Mutating an antibody Fv against a PAS domain protein

The target is a PAS domain S-box-containing protein from Catenuloplanes indicus, possibly one domain of it: MAAAVMLPAGLSGADAETWLHEAPFGLLAQDDAADPRFVYANRTAQWLFGYDREEFTGLPSRLSAAAADRTARAEFLESVRRNGFVRGYRGLRVTREGRPFWTEDVTVWNLEAGQAALIPRWTDA

The starting Fv, with heavy and light chains each numbered sequentially: VH: QVQLQQPGTELVKPGASVKLSCKASGYTFTSDVMHWVKQRPGQGLEWIGHIGLVTGKTNYNEKFKRMATLTVDKSSSTAYMQLSSLTSEDSAVYYCARAEEINDGSFAYWGQGTSVTVSS VL: EIQMTQTTSSLSASLGDRVTISCRASQDIKRSLNWYQQKPDGTVKLLIYYAFLLHSGVPSRFSGSGSGTDYSLTISNLEQEDIATYFCQQLYDEPQTFGGGTKLEIK

Here is the predicted structure of the unmutated complex.
Amino acid sequence: MAAAVMLPAGLSGADAETWLHEAPFGLLAQDDAADPRFVYANRTAQWLFGYDREEFTGLPSRLSAAAADRTARAEFLESVRRNGFVRGYRGLRVTREGRPFWTEDVTVWNLEAGQAALIPRWTDA
Amino acid sequence: QVQLQQPGTELVKPGASVKLSCKASGYTFTSDVMHWVKQRPGQGLEWIGHIGLVTGKTNYNEKFKRMATLTVDKSSSTAYMQLSSLTSEDSAVYYCARAEEINDGSFAYWGQGTSVTVSS
Amino acid sequence: EIQMTQTTSSLSASLGDRVTISCRASQDIKRSLNWYQQKPDGTVKLLIYYAFLLHSGVPSRFSGSGSGTDYSLTISNLEQEDIATYFCQQLYDEPQTFGGGTKLEIK
Repeated sequence: MAAAVMLPAGLSGADAETWLHEAPFGLLAQDDAADPRFVYANRTAQWLFGYDREEFTGLPSRLSAAAADRTARAEFLESVRRNGFVRGYRGLRVTREGRPFWTEDVTVWNLEAGQAALIPRWTDA
Repeated sequence: QVQLQQPGTELVKPGASVKLSCKASGYTFTSDVMHWVKQRPGQGLEWIGHIGLVTGKTNYNEKFKRMATLTVDKSSSTAYMQLSSLTSEDSAVYYCARAEEINDGSFAYWGQGTSVTVSS
Repeated sequence: EIQMTQTTSSLSASLGDRVTISCRASQDIKRSLNWYQQKPDGTVKLLIYYAFLLHSGVPSRFSGSGSGTDYSLTISNLEQEDIATYFCQQLYDEPQTFGGGTKLEIK
């Protein structure tokens, strides 16, 4: 649902993957472990958070947020699980160097094993 | 707009239990966590623990684990804290609070507090 | 657990003054620190989060600073409604802990 809104008409397969990787919005994915770790970040997400692909892969996703505990994360993931997705999420995130910024209007949705997030907008904190 | 409603006062006898309520209104998010905080007269604030409004999962400050029990009624968006085996040292104002965003770490919204008095 | 210390428990100042309230953590808390205002009637409001970010609707005369273990809240151009007790809180590690508070009075 959310991903279909973002693709230009007529793209599929490898062309769609390239378009999403180079898109002007951030795109992230994490696994469903007890302490979830990033498994994918497109170029915009890498720039936003200040991590390259190798640094992002395996990074605990909690380290990209200002503060969270395990129960608060479980509560959020349950909302995504029940509804299939959450839209309009706003979160205070932290870059590799510790600089805070807001992600705005974020959509988070279920994958087969984990969740994905689309970050269309961000603002300085 | 998020609002948290708590009753104003509770009077209880030593050794008794009390169940405090915190009713949330003014929002539709289902991923909320409710925190509880204690304040003795003229003293600072102590974090008691929190509970997920959807999952019912709890996390407690070890100091309060044996006397406080957090629960929720999902249908009414009401969180509860039961305090057991009360003594005069448990006389305090008890607040509920929640963050504005689940990952921002703030206690942006606070209830007005319930004043619990434990006396014979 | 992380201890938060506000060594000044009470502070008097005049209207229009600039006041600084200090808060010290027992270890590096990576700016995971909030400031709260508690009015005499018990009402609690968030002022500052992440050490220096102003919460929505809070007057710009409030500001926060610090890193590592040492943090401060500054109130410039003090006003009558600033009569309150101010608490810092760390959210870096559980249990979350608060400073003992600094009561601000206006002469």

All structures and binding outcomes here are computed predictions, and none has been measured.

The first variant, light tyrosine 50 to tryptophan, is predicted to be harmful. The CDR-L2 tyrosine rests against target Ala66 and Pro100 and hydrogen-bonds to the backbone of Gly98. With tryptophan, no reliable pose emerges. The larger ring, which lacks the hydroxyl, may fit this surface poorly.

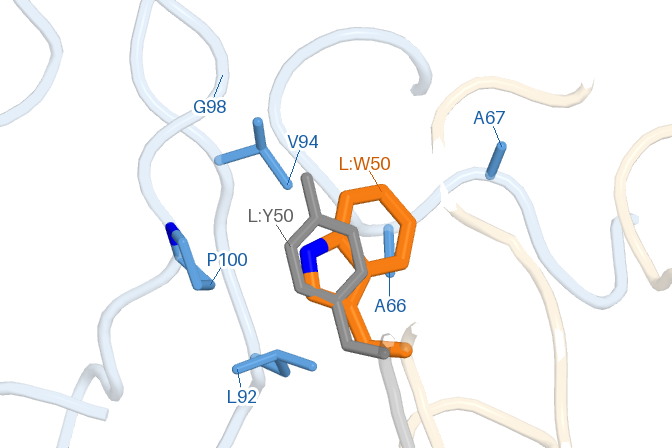
Light tyrosine 50 to tryptophan near target Ala66, Gly98 and Pro100, with the old side chain gray, the new one orange and target residues blue. In every panel, a dashed line is a polar contact in that particular model; the text goes by what most predictions agree on, which may be fewer bonds.

Heavy asparagine 59 to isoleucine is predicted to be helpful. Both side chains only graze target Thr71, so the local contact does not explain the gain. Elsewhere, light Glu94 forms a salt bridge with target Arg70 and light Gln96 hydrogen-bonds to the backbone of target Ala68, while light Leu53 leaves target Leu92. This variant becomes the parent sequence.

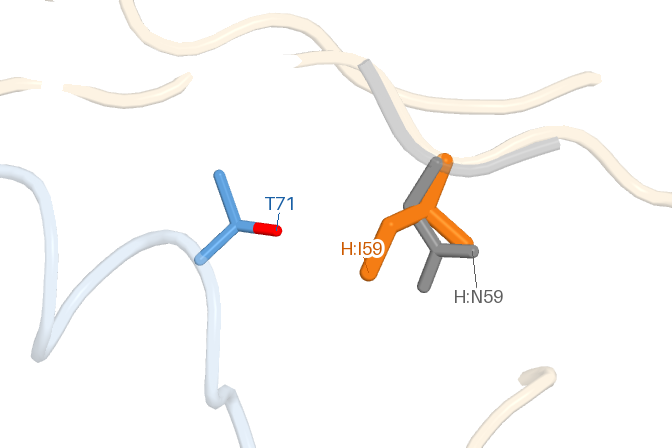
Heavy asparagine 59 to isoleucine beside target Thr71.

Changing heavy leucine 53 to threonine is predicted to be harmless, with no clear gain. This CDR-H2 position hydrogen-bonds to target Glu75 through its backbone, which threonine does equally well. The parent sequence stays as it is.

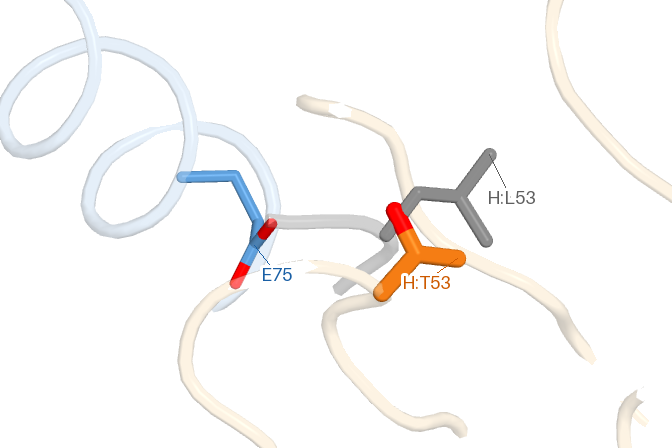
Heavy leucine 53 to threonine beside target Glu75.

Two CDR-H3 mutations, heavy glutamate 100 to threonine and glutamate 101 to serine, are together predicted to be helpful. Glu100 has no stable contact, whereas threonine brushes target Asp69 and Ala72. Glu101 lies against target Trp102, while serine, in a shifted pose, hydrogen-bonds to target Asp69 and Tyr89 and packs against that tyrosine. Heavy Val54 also gains contact with target Glu78 and Ser79, though heavy His50 and Asn103 lose hydrogen bonds. Removing two negative charges near an acidic helix plausibly helps. Both mutations enter the parent sequence.

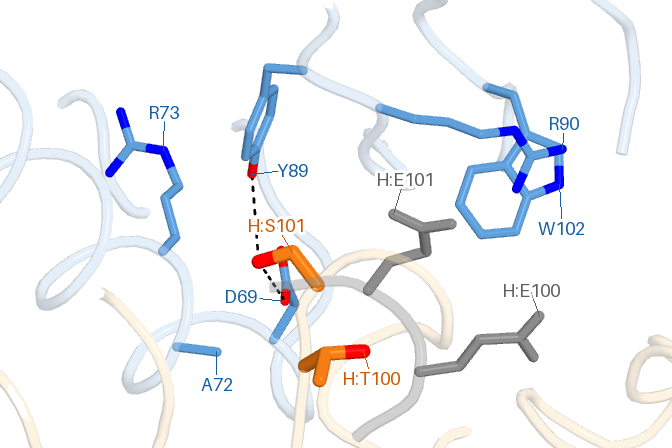
Heavy glutamate 100 to threonine and glutamate 101 to serine near target Asp69, Ala72, Tyr89 and Trp102.

Heavy valine 54 to leucine with heavy serine 101 to leucine is predicted to be harmful. Leu54 gives up valine's backbone hydrogen bond to target Arg82 and its packing against Glu75. Leu101 touches target Ala72, Phe76 and Tyr89 but cannot make serine's hydrogen bonds. The added hydrophobic contact apparently fails to repay these losses, though either mutation could be responsible.

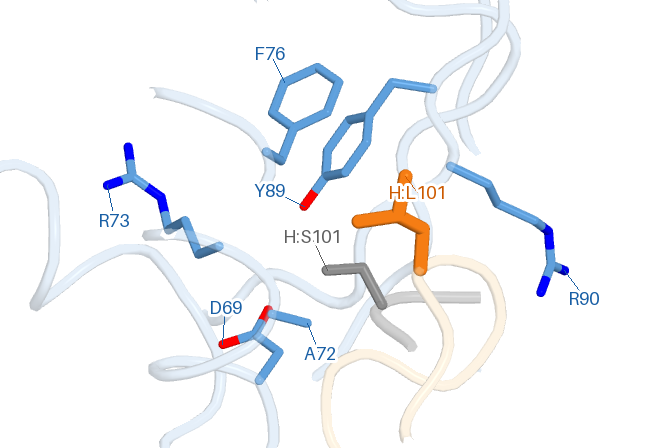
Heavy serine 101 to leucine among target Asp69, Ala72, Phe76 and Tyr89.

The next variant pairs light tyrosine 50 to proline with light phenylalanine 52 to glycine, and is predicted to be very harmful. In the parent sequence, Tyr50 covers target Ala66, Leu92 and Pro100, and Phe52 skims Pro100 and Ala125. The variant cannot be placed with confidence. It removes two aromatic rings and may also distort CDR-L2.

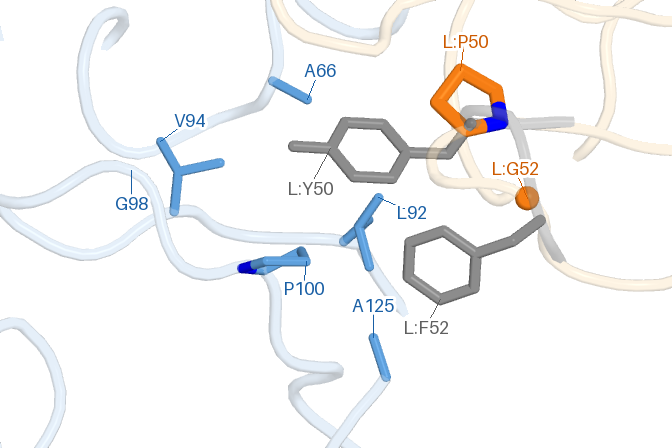
Light tyrosine 50 to proline and phenylalanine 52 to glycine, overlaid on the parent pose near target Ala66, Leu92, Pro100 and Ala125.

Light tyrosine 49 to tryptophan plus light leucine 91 to tyrosine is predicted to be strongly harmful. Tyr49, a framework residue, sits against target Trp102, and Leu91 in CDR-L3 meets target Ala68. Both replacements are bulkier, so crowding may be why no dependable pose is found.

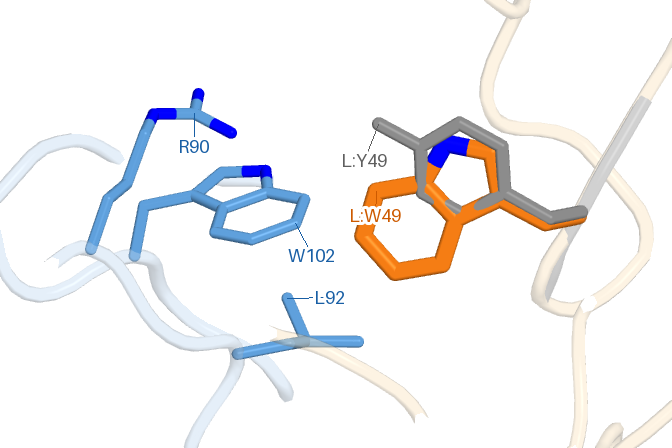
Light tyrosine 49 to tryptophan, overlaid on the parent pose near target Arg90, Leu92 and Trp102.

On its own, light leucine 91 to glycine is predicted to be harmful. Leucine's packing against target Ala68 gives way to glancing contact with Ala67, Ala68 and Asp69. The pose shifts, and despite some new contacts elsewhere, heavy Val54 loses its packing on target Glu78 and Arg82. The leucine seems to help seat the helix across both chains.

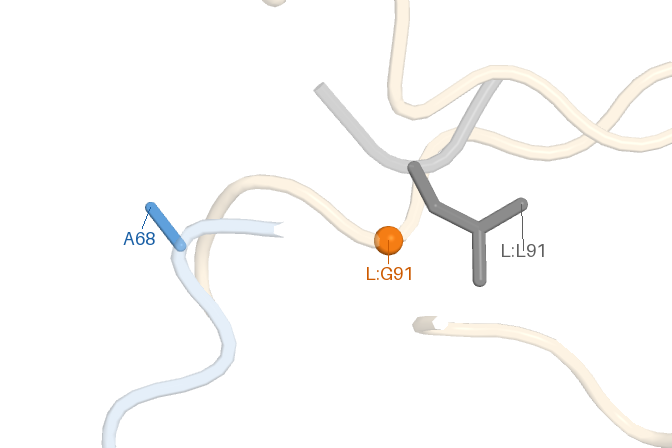
Light leucine 91 to glycine beside target Ala68.

Combining heavy glycine 52 to lysine with heavy isoleucine 102 to glycine is predicted to be very harmful. Gly52 lies at the edge of target Glu75, and Ile102 only grazes target Arg90 and Trp102. The variant has no trustworthy pose, and such faint contacts do not say why. Lysine may lack room in CDR-H2, or glycine may loosen CDR-H3.

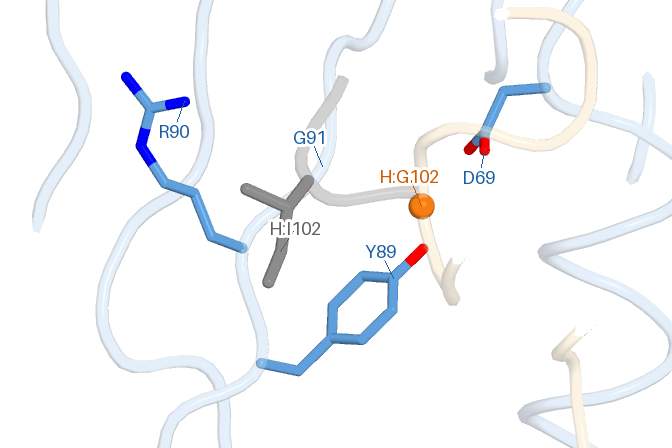
Heavy isoleucine 102 to glycine, overlaid on the parent pose near target Tyr89, Arg90 and Gly91.

Heavy aspartate 32 to tyrosine is predicted to do serious harm. The CDR-H1 aspartate makes only marginal contact with target Glu75, yet replacing it leaves the pose unresolved. The contacts offer no explanation, though a large ring could disturb the neighboring loops.

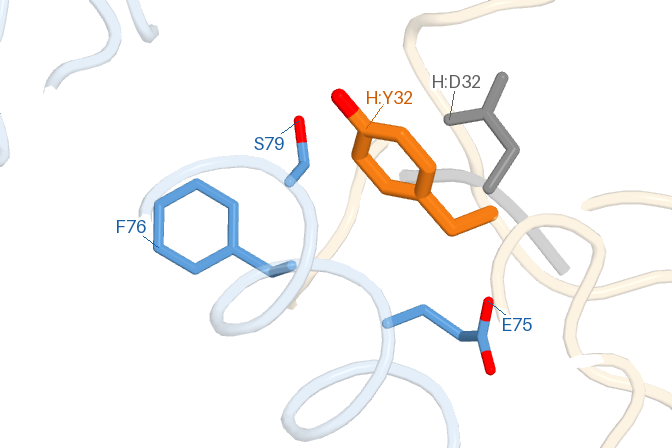
Heavy aspartate 32 to tyrosine near target Glu75, Phe76 and Ser79.

Together, heavy leucine 53 to aspartate and light leucine 91 to isoleucine are predicted to be highly harmful. The original residues supply a backbone hydrogen bond to target Glu75 and packing against target Ala68, respectively, and the variant yields no convincing complex. Aspartate could repel Glu75, and isoleucine's branching could spoil the fit at Ala68.

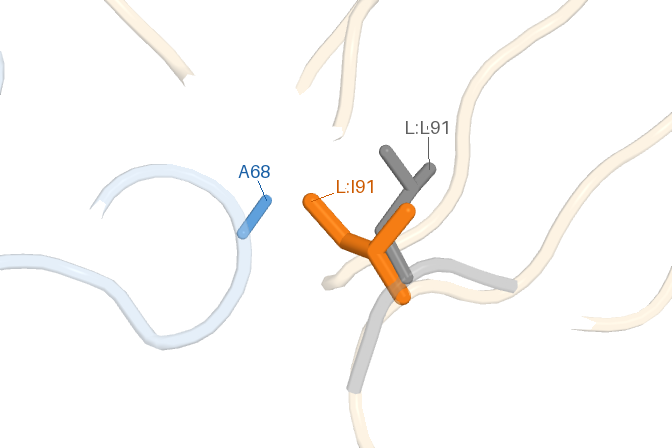
Light leucine 91 to isoleucine, overlaid on the parent pose beside target Ala68.

For heavy histidine 50 to glycine with light tyrosine 50 to threonine, the prediction is a very harmful change. The histidine leans on target Thr71 and the tyrosine on target Ala66, Leu92 and Pro100. No reliable pose remains, perhaps because each chain loses a ring that supports the interface.

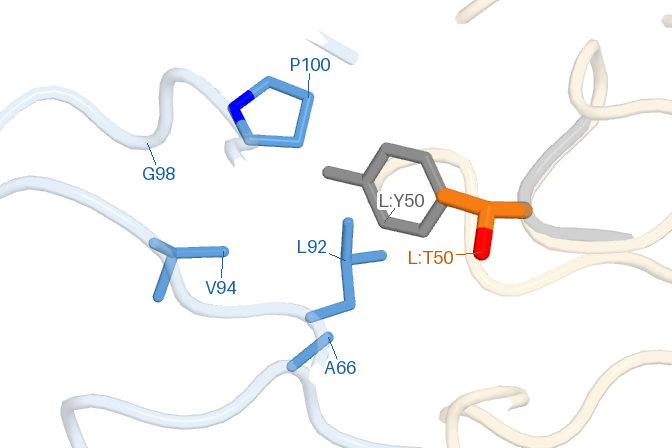
Light tyrosine 50 to threonine, overlaid on the parent pose near target Ala66, Leu92 and Pro100.

Heavy leucine 53 to threonine returns alongside heavy isoleucine 102 to serine, and the pair is predicted to be helpful. Thr53 keeps the backbone bond to target Glu75, and Ser102 grazes target Arg90 and Trp102 as isoleucine does. Heavy Val33 gains packing against target Glu75, while heavy Ser31 leaves target Phe76. Small polar residues may suit positions that bury little against the target. Thr53 alone is neutral in an earlier parent sequence, which hints at Ser102 without isolating it. Both mutations are carried forward.

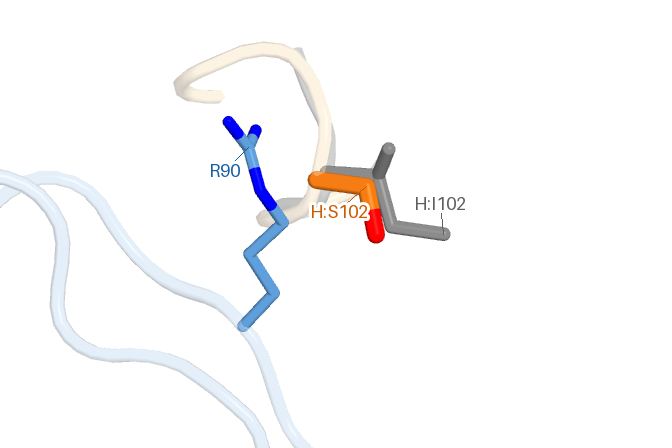
Heavy isoleucine 102 to serine beside target Arg90.

Light serine 32 to arginine is predicted to be very harmful. The CDR-L1 serine just reaches target Ala67 and Ala68, whereas arginine forms a salt bridge with Asp69 and packs against Leu92. However, heavy Val33 and Val54 both lose their packing on target Glu75, and Val54 also leaves Ser79. The attractive local contact appears to cost the heavy chain part of its hold on the helix.

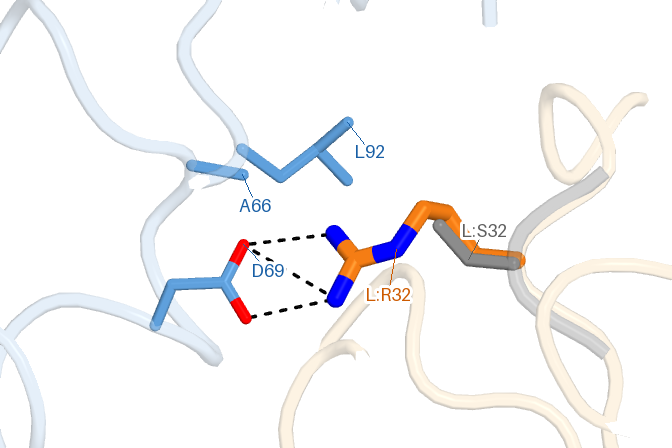
Light serine 32 to arginine near target Ala66, Asp69 and Leu92, with the parent overlaid on the variant's pose.

The reversion of heavy serine 101 to glutamate is predicted to be harmful. Glutamate still packs against target Tyr89, but the hydrogen bonds to Asp69 and Tyr89 disappear. This single mutation supports a role for Ser101 itself, probably because a short hydroxyl side chain suits Asp69 better than another carboxylate does.

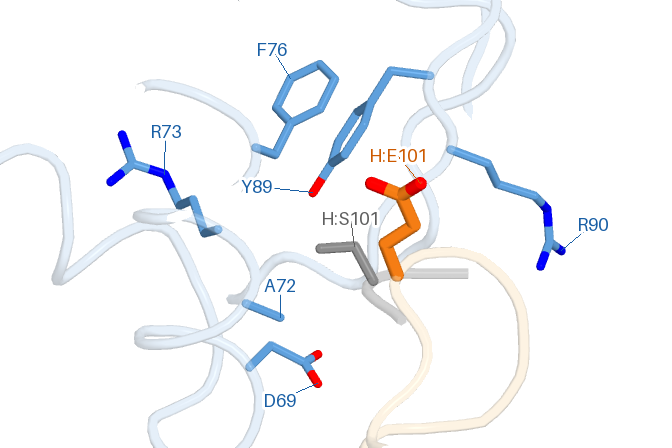
Heavy serine 101 to glutamate near target Asp69, Arg73 and Tyr89.

Heavy aspartate 104 to leucine, combined with light tyrosine 50 to glycine, is predicted to be severely harmful. Asp104 touches target Leu92 and sits near the like charge of Asp69, while Tyr50 spans target Ala66, Leu92 and Pro100. The variant finds no credible pose. Losing the tyrosine could mask any benefit of removing the repulsion.

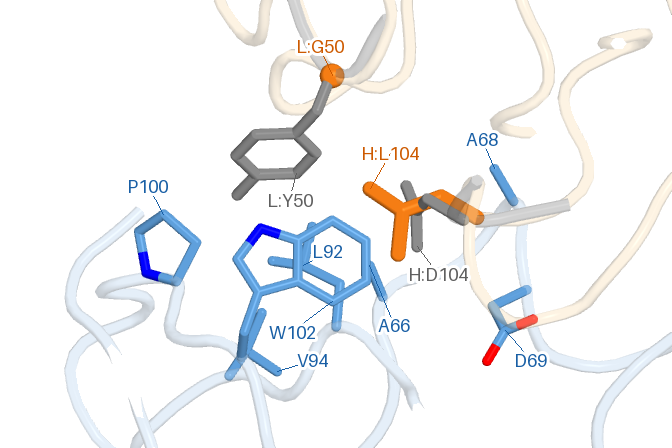
Heavy aspartate 104 to leucine and light tyrosine 50 to glycine, overlaid on the parent pose near target Ala66, Asp69, Leu92 and Pro100.

Heavy threonine 100 to arginine with light tyrosine 49 to isoleucine is predicted to be very harmful. Arginine trades threonine's slight touch on target Asp69 and Ala72 for no lasting contact. Isoleucine loses tyrosine's packing against target Trp102 and only skims Leu92. The pose shifts, breaking the bond from heavy Thr53 to target Glu75 and the packing of heavy Val54 on target Glu75 and Glu78. The two mutations' effects cannot be separated.

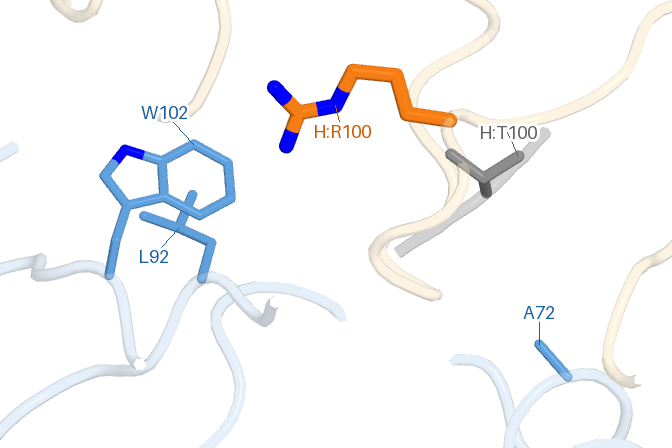
Heavy threonine 100 to arginine near target Ala72, Leu92 and Trp102.

The best design overall carries heavy Thr53, Ile59, Thr100, Ser101 and Ser102, with the light chain unchanged. It is predicted to be far better than the start, with a confidently modelled interface: VH: QVQLQQPGTELVKPGASVKLSCKASGYTFTSDVMHWVKQRPGQGLEWIGHIGTVTGKTIYNEKFKRMATLTVDKSSSTAYMQLSSLTSEDSAVYYCARATSSNDGSFAYWGQGTSVTVSS VL: EIQMTQTTSSLSASLGDRVTISCRASQDIKRSLNWYQQKPDGTVKLLIYYAFLLHSGVPSRFSGSGSGTDYSLTISNLEQEDIATYFCQQLYDEPQTFGGGTKLEIK

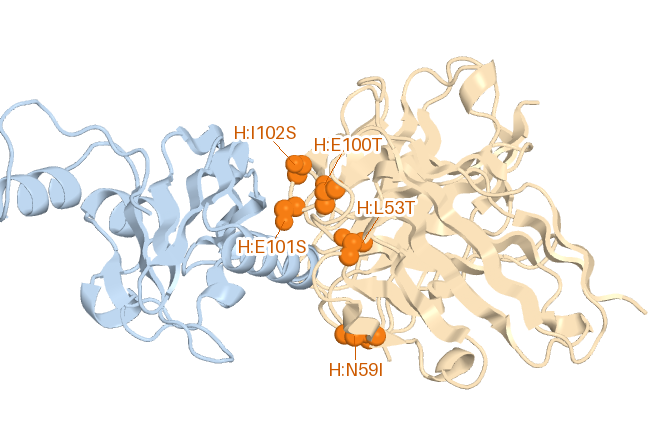
The final complex, with the target pale blue, the binder pale orange and side chains that differ from the start as orange spheres.

The predictions favor a binder that holds the target's helix from Ala67 to Arg82 and the neighboring strands at once. Target Glu75 takes backbone hydrogen bonds from heavy residues 53 to 55 and a side-chain bond from heavy Thr55, while compact heavy Val33 and Val54 pack along the helix and heavy His50 meets target Thr71. Target Asp69 and Tyr89 favor a small hydroxyl side chain at heavy 101, with small, uncharged polar neighbors at 100 and 102.

On the light chain, the predictions favor tyrosine at 50 over target Ala66, Leu92 and Pro100, and leucine at 91 against target Ala68. Every variant replacing either fares worse. Tyrosine at light 49, against target Trp102, also looks worth keeping, although it is only changed in pairs. The predictions argue against glutamate at heavy 101, bulky replacements at heavy 32 or light 32, and new contacts, even salt bridges, that come at the expense of the heavy chain's fit around target Glu75.